Scientist: Which surface does this nanobody cover on its target, a gamma-glutamylcyclotransferase AIG2-like domain-containing protein from Myxococcia?

The target sequence is: MKRALDWIALYGSLMRGLGGMNSLGISDRMRYVGPCICAGELFDLGGYPGLRLGEARVVGELYAILDPQVLEILDEFEGFDPERPRESLYLRERTDLIDPPQMRAWVYRYNHVPDARARIGSGDWRAHLHSRSGT

The starting nanobody is: QVQLVESGGGLVQAGGSLRLSCAASGFTSIRAIFWWYRQAPGKEREWVAAISLKSGRTWYADSVKGRFTISRDNAKNTVYLQMNSLKPEDTAVYYCNVIAFDGHRITGSYWGQGTQVTVSA

In silico complex, binder last:
Amino acid sequence: MKRALDWIALYGSLMRGLGGMNSLGISDRMRYVGPCICAGELFDLGGYPGLRLGEARVVGELYAILDPQVLEILDEFEGFDPERPRESLYLRERTDLIDPPQMRAWVYRYNHVPDARARIGSGDWRAHLHSRSGT
Amino acid sequence: QVQLVESGGGLVQAGGSLRLSCAASGFTSIRAIFWWYRQAPGKEREWVAAISLKSGRTWYADSVKGRFTISRDNAKNTVYLQMNSLKPEDTAVYYCNVIAFDGHRITGSYWGQGTQVTVSA
């Protein structure tokens, strides 16, 4: 008997085709649900993204978590320590998605103040990577 | 240069035990997760157990919970898999993998060559 599904919005290196999820060995314990939009602002932190609270749109992917151990593995990868939130690189919190509407999902929020000039205006990490490598 | 060497495999009867070791050399990252994977003939490779190098937190596939225990000895740069109550279904080549990461980015992924575990009925 399975527990009720829990959802996570991913906006960075763990998205499909970027390799991170397969490298962490968690692909078979998550199910891609579809695209999503998170509320916030996206920043380039030097080859990886960070989401901060804000009103802009951040492009992501929504996943169902099939094994609750995935969140703990992701916490290790993201540098979230619930016993030491001030020392954490990212914080895991639930947020209301812009799209799909009325959907709450886990998200990793960057725990420091980024350089404002590093803001990704599109809010789209995949597109940002392509524009940096394409020219 | 990072190298992982597995050892401790062999032939064992059902209900028996084995302890696998994964010795890492050339590895210096403090943020990493070690996995044990296994692959039976004609099957896809699957992870079995994992341990965080820094925190020591552990994770297990449902098929091995309560029977297998992963542990580490950071002084020896070695990860262990204690396998108890072995079943014929546990027969596979067992691989050690380490994923190193920094700042939300994977910086390395390294695999051993594997060690055979055979469980006879």

Colleague: Numbering each chain sequentially, it covers a helical face bearing the target's Glu72, Ile73, Glu76 and Phe77, a neighbouring stretch around Leu24, and loops including Tyr48. Nothing here is measured in a laboratory: the structures and the effect of every substitution are computed.

Scientist: Should I expect the binder substitution His104Gln to leave binding intact, or change it?

Colleague: Change it for the better, by prediction, making this the current lead. In CDR3, histidine lies against the target's Tyr48, Phe77, Glu78 and Tyr90 and hydrogen-bonds to Glu78. Glutamine keeps all that, reaches the target's Pro49 and adds backbone-mediated hydrogen bonds with Ser13. It may let the loop settle better into this pocket.

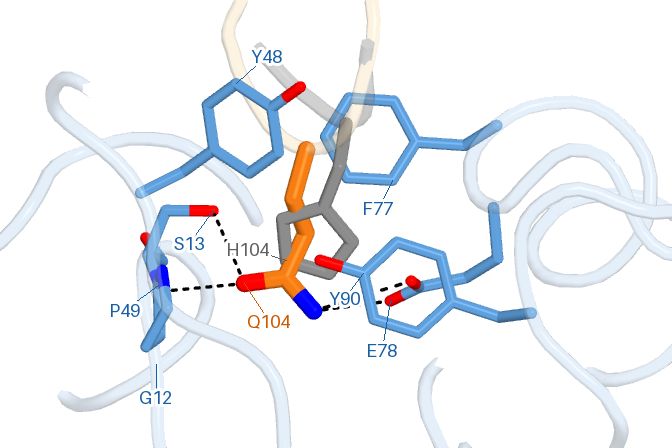
His104Gln, with the old side chain gray, the new one orange, and target residues including Ser13, Tyr48 and Glu78 blue. Throughout, dashed lines are the polar contacts of just the one model drawn; the discussion ignores those that don't recur across predictions.

Scientist: Is Trp59Lys tolerated without loss of affinity?

Colleague: No, predicted affinity falls sharply. This CDR2 tryptophan spans the target's Gln69, Glu72, Ile73 and Glu76, hydrogen-bonding to Glu72. Lysine makes a salt bridge with Glu72 but gives up Ile73 and Glu76. A complementary charge apparently cannot replace the broad ring.

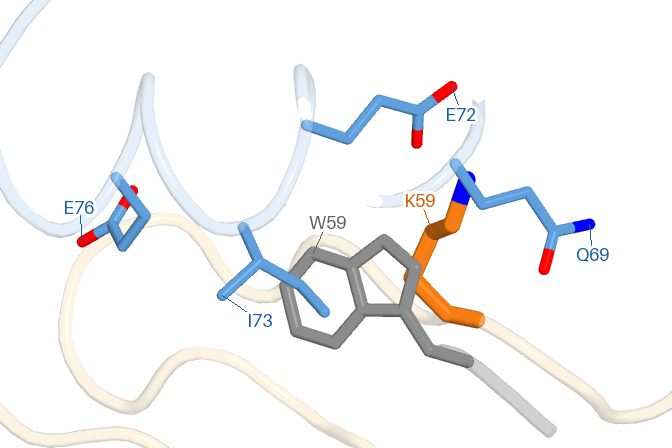
Trp59Lys beside the target's Gln69, Glu72, Ile73 and Glu76.

Scientist: Does Trp59Tyr/Gln104Ile leave affinity intact?

Colleague: No, computed affinity drops far below the current lead's. The variant cannot be placed reliably on the target, so there are no new contacts to explain the loss, and neither substitution can be singled out.

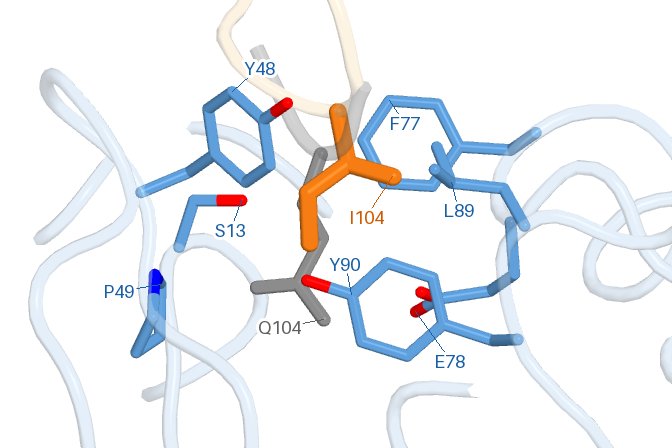
Gln104Ile with the target's Ser13, Tyr48, Phe77 and Glu78.

Scientist: Does Gln104Gly/Arg105Gln hurt binding?

Colleague: Yes, it hurts predicted binding. Glycine keeps the backbone hydrogen bond to the target's Ser13 but loses glutamine's other contacts. Binder position 105 trades a hydrogen bond to the backbone of the target's Gly46 for contact with Tyr48. This step cannot separate their effects.

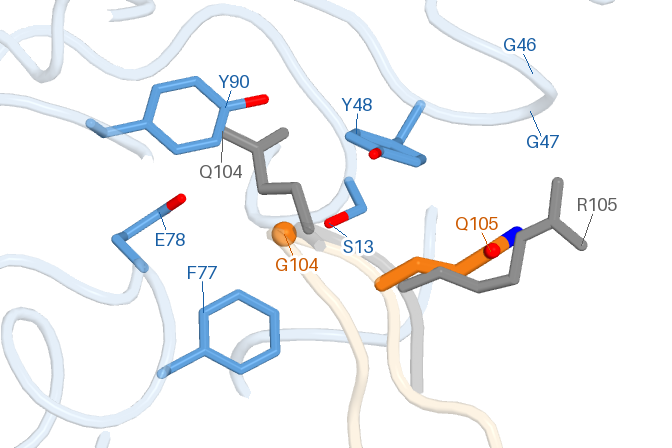
Gln104Gly/Arg105Gln near the target's Ser13, Gly46, Tyr48 and Glu78.

Scientist: Tell me whether Arg31Trp gains or loses affinity.

Colleague: It is predicted to lose a great deal. The CDR1 arginine hydrogen-bonds to the target backbone at Glu76 and Phe77, whereas tryptophan finds no lasting contact. Arginine's long, flexible hydrogen-bond donor probably suits those carbonyls in a way a rigid ring cannot.

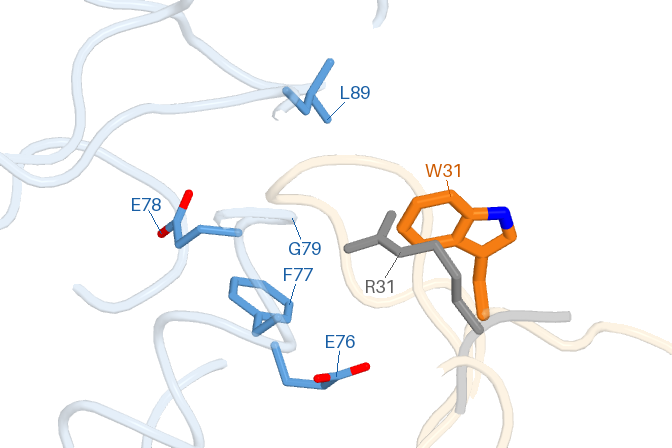
Arg31Trp near the target's Glu76, Phe77 and Glu78.

Scientist: Up, down or flat: how does Trp59Met affect binding?

Colleague: Down, steeply, in the prediction. Methionine touches the target's Arg29, Gln69 and Ile73 but lets go of Glu72 and Glu76, and the binder's Trp35 parts from Ile73. New contacts elsewhere, including a salt bridge from binder Arg57 to target Asp75, do not compensate. Hydrophobicity alone seems insufficient here.

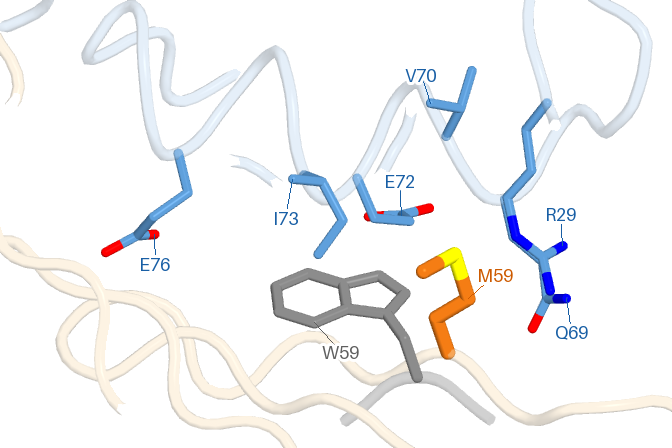
Trp59Met among the target's Arg29, Gln69, Glu72 and Ile73.

Scientist: Should I expect Ser52Ala/Ile99Val to leave binding intact, or change it?

Colleague: Expect a change for the better; both join Gln104 in the current lead. In CDR2, alanine loses serine's hydrogen bond to the target's Glu76 but still rests against it. In CDR3, valine touches the target's Ser23 as isoleucine does, and binder Ile106 now reaches target Leu24. Smaller side chains may allow a closer fit, though neither can be credited alone.

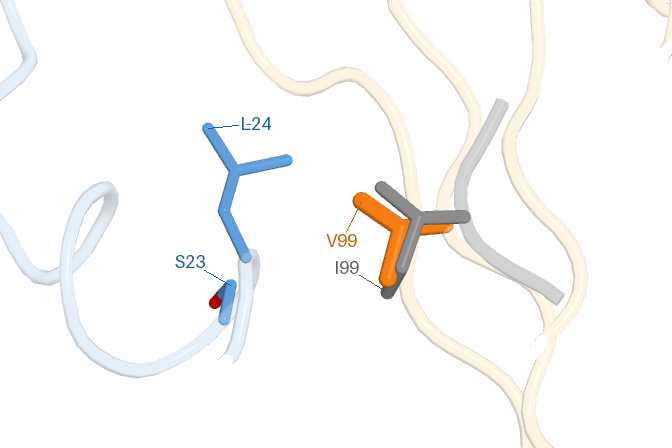
Ile99Val beside the target's Ser23 and Leu24.

Scientist: Is Gln104Gly by itself tolerated without loss of affinity?

Colleague: Yes, predicted affinity is about unchanged, and the current lead keeps glutamine. Glycine loses the pocket packing and the hydrogen bond to the target's Glu78, yet retains the backbone bond to Ser13. That bond, which histidine lacks, may matter more than the side chain. This also points toward Arg105Gln in the earlier pairing, although the background now differs.

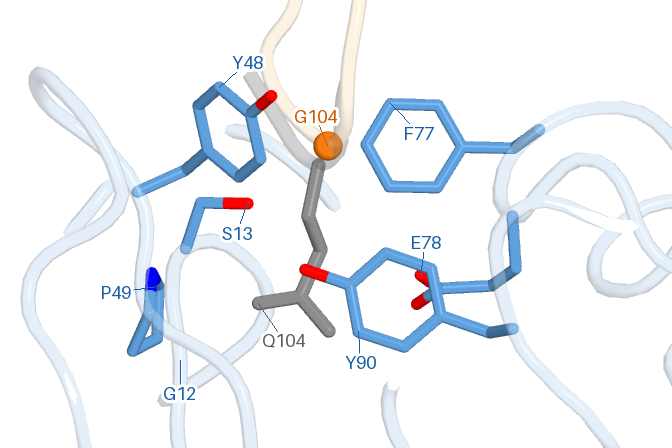
Gln104Gly with the target's Ser13, Tyr48, Glu78 and Tyr90.

Scientist: Does Gly103Asp/Arg105Glu leave affinity intact?

Colleague: No, modelled affinity drops heavily. In CDR3, aspartate presses on the target's Tyr48 and Leu89, which glycine only grazes. Glutamate loses arginine's contact with Tyr48 and merely brushes Phe77. Added negative charge may suit this acidic surface poorly, but crowding at binder position 103 could also contribute.

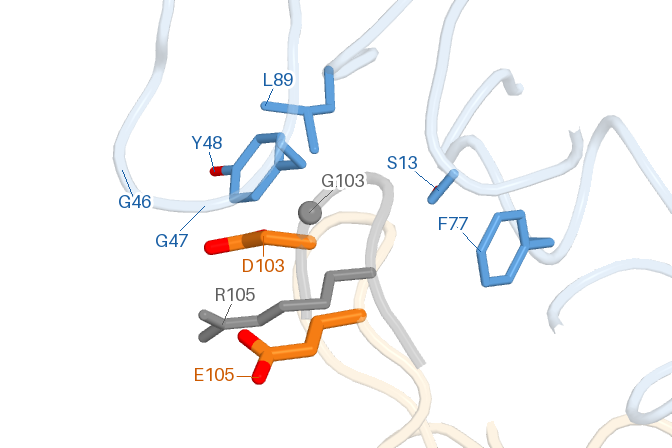
Gly103Asp/Arg105Glu near the target's Tyr48, Phe77 and Leu89.

Scientist: Does Ser55Asp/Gly103Ser hurt binding?

Colleague: Yes, binding is predicted to weaken. Ser55 in CDR2 hydrogen-bonds to the target's Glu76, while aspartate puts a like charge beside it, probably causing repulsion. The new Ser103 leans on the target's Tyr48, and binder Gln104 loses target Pro49 and shifts its hydrogen bond to the Glu78 backbone. Either substitution could be responsible.

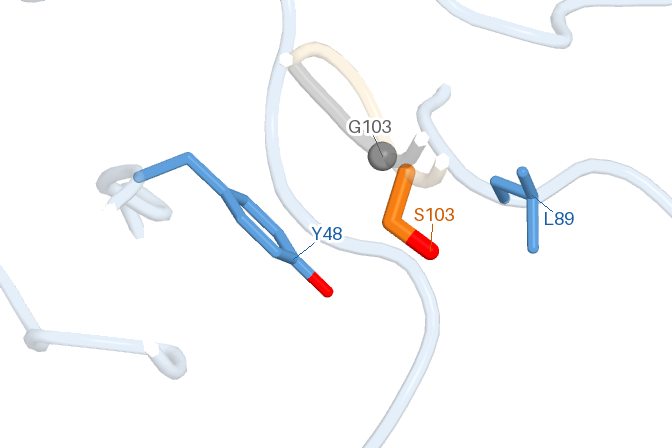
Gly103Ser beside the target's Tyr48 and Leu89.

Scientist: Tell me whether Arg57Pro/Arg105Thr gains or loses affinity.

Colleague: It loses predicted affinity. Proline removes the CDR2 arginine's packing and salt bridge with the target's Glu72, and may constrain the loop. Threonine exchanges contact with the target's Tyr48 for a hydrogen bond to the Gly47 backbone. The missing salt bridge is a plausible cause, but it is not isolated.

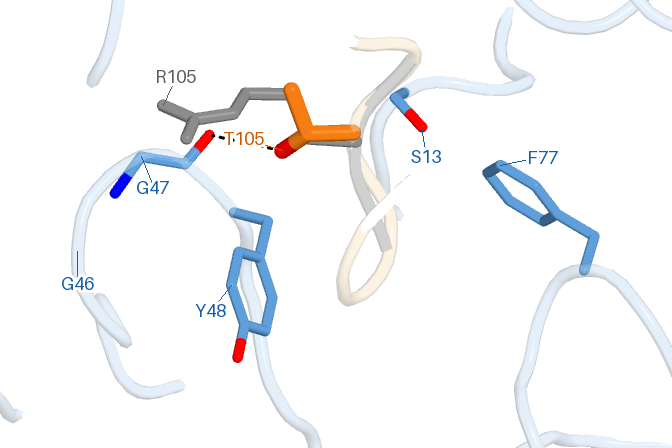
Arg105Thr near the target's Gly46, Gly47 and Tyr48.

Scientist: Up, down or flat: what does Ile106Asn do to binding?

Colleague: Down, by a large computed margin. This CDR3 isoleucine nestles among the target's Gly20, Leu24 and Phe77, while asparagine only skims Ser23. The binder's framework Trp47 also loses its hold on target Gly25. A polar amide is probably a poor match for that hydrophobic patch.

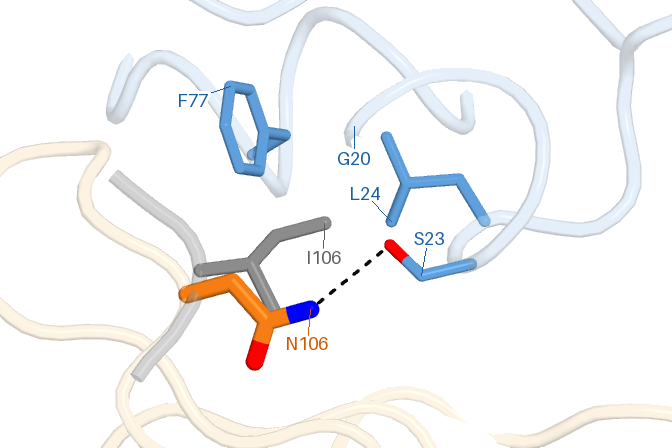
Ile106Asn among the target's Gly20, Ser23, Leu24 and Phe77.

Scientist: Should I expect Gly103Met to leave binding intact, or change it?

Colleague: Expect a change for the worse. Methionine turns glycine's faint contact with the target's Tyr48 into packing, but binder Gln104 loses target Pro49, and binder Trp59 loses target Glu76. I infer that a side chain here disturbs the seating, through bulk or reduced backbone freedom.

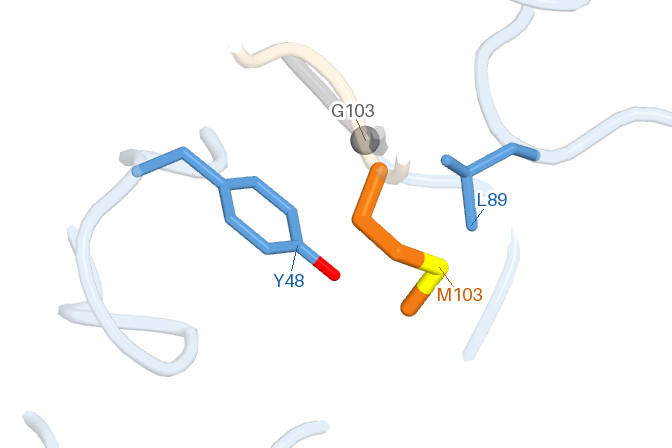
Gly103Met beside the target's Tyr48 and Leu89.

Scientist: Is Arg57Lys tolerated without loss of affinity?

Colleague: Yes, computed affinity is essentially the same, and arginine stays in the current lead. Lysine preserves both the packing and the salt bridge with the target's Glu72, suggesting that either long, positive side chain serves.

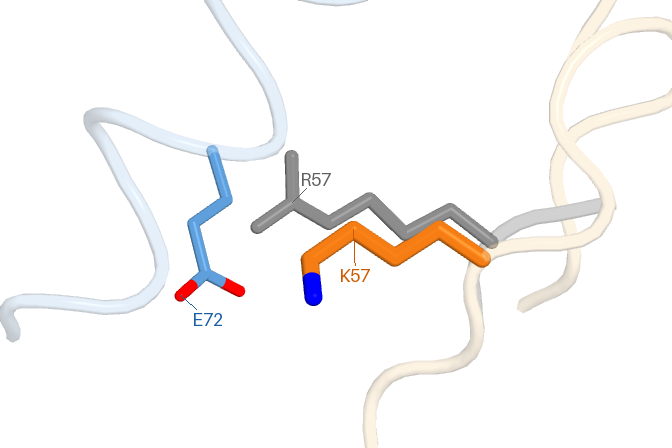
Arg57Lys beside the target's Glu72.

Scientist: Does Asp102Phe/Gly103Ile leave affinity intact?

Colleague: No, predicted affinity drops. Where the old CDR3 residues hardly meet the target, phenylalanine lies against its Tyr48 and isoleucine against its Leu89 and Tyr90. However, binder Arg31 loses its bond to the target's Phe77 backbone, and binder Arg105 and Ile106 part from target Tyr48 and Gly20, respectively. The combined bulk may displace more useful contacts.

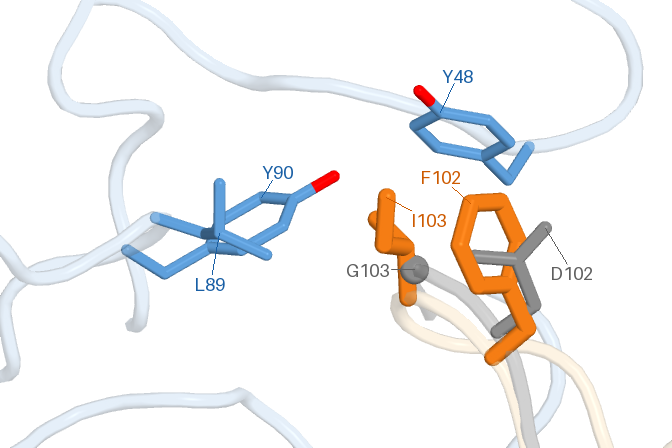
Asp102Phe/Gly103Ile near the target's Tyr48, Leu89 and Tyr90.

Scientist: Does Trp35Ile/Trp59Glu hurt binding?

Colleague: Yes, badly, according to the prediction. Trp35 in CDR1 bridges the target's Leu24 and Ile73, but isoleucine reaches only Leu24. Glutamate gains a salt bridge with the target's Arg29, yet loses tryptophan's grip on Glu72 and Glu76 and sits near the like charges of Asp67 and Glu72. Lost packing and repulsion may both contribute.

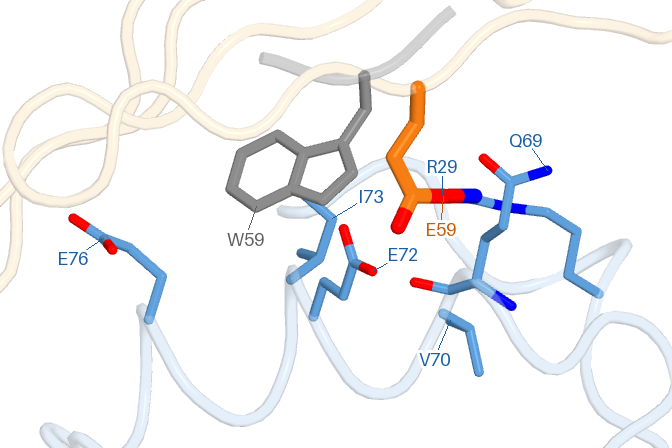
Trp59Glu among the target's Arg29, Gln69, Glu72 and Ile73.

Scientist: Which design comes out best overall?

Colleague: The one carrying Ser52Ala/Ile99Val/His104Gln, which has a confidently modelled interface and is predicted to bind better than the starting nanobody.

Its sequence is: QVQLVESGGGLVQAGGSLRLSCAASGFTSIRAIFWWYRQAPGKEREWVAAIALKSGRTWYADSVKGRFTISRDNAKNTVYLQMNSLKPEDTAVYYCNVVAFDGQRITGSYWGQGTQVTVSA

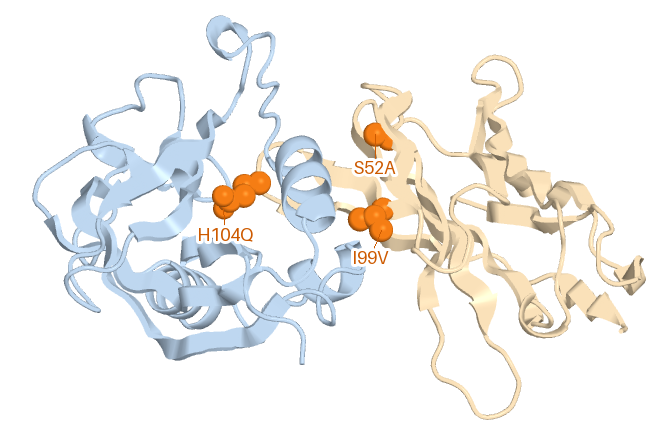
The whole final complex, with the target pale blue, the binder pale orange and the side chains of Ser52Ala/Ile99Val/His104Gln as orange spheres.

Scientist: So what does this target want from a binder?

Colleague: The predictions favor a binder with Trp59 spread across the target helix, Arg31 donating hydrogen bonds to the backbone at the target's Glu76 and Phe77, and hydrophobic Ile106 against the target's Leu24 and Phe77. Every single substitution tried at those binder positions is very costly. Binder position 57 accepts arginine or lysine opposite the target's Glu72. Keeping the binder's Trp35, Ser55 and Arg105 also looks sensible, though that evidence comes only from paired substitutions.

Elsewhere on the binder, they favor the smaller Ala52 and Val99 together, glycine at 103, and a residue at 104 whose backbone reaches the target's Ser13, as glutamine and glycine both do. They disfavor added negative charge facing this acidic surface, a polar amide in the hydrophobic patch, and extra bulk around binder position 103, even when it creates new contacts.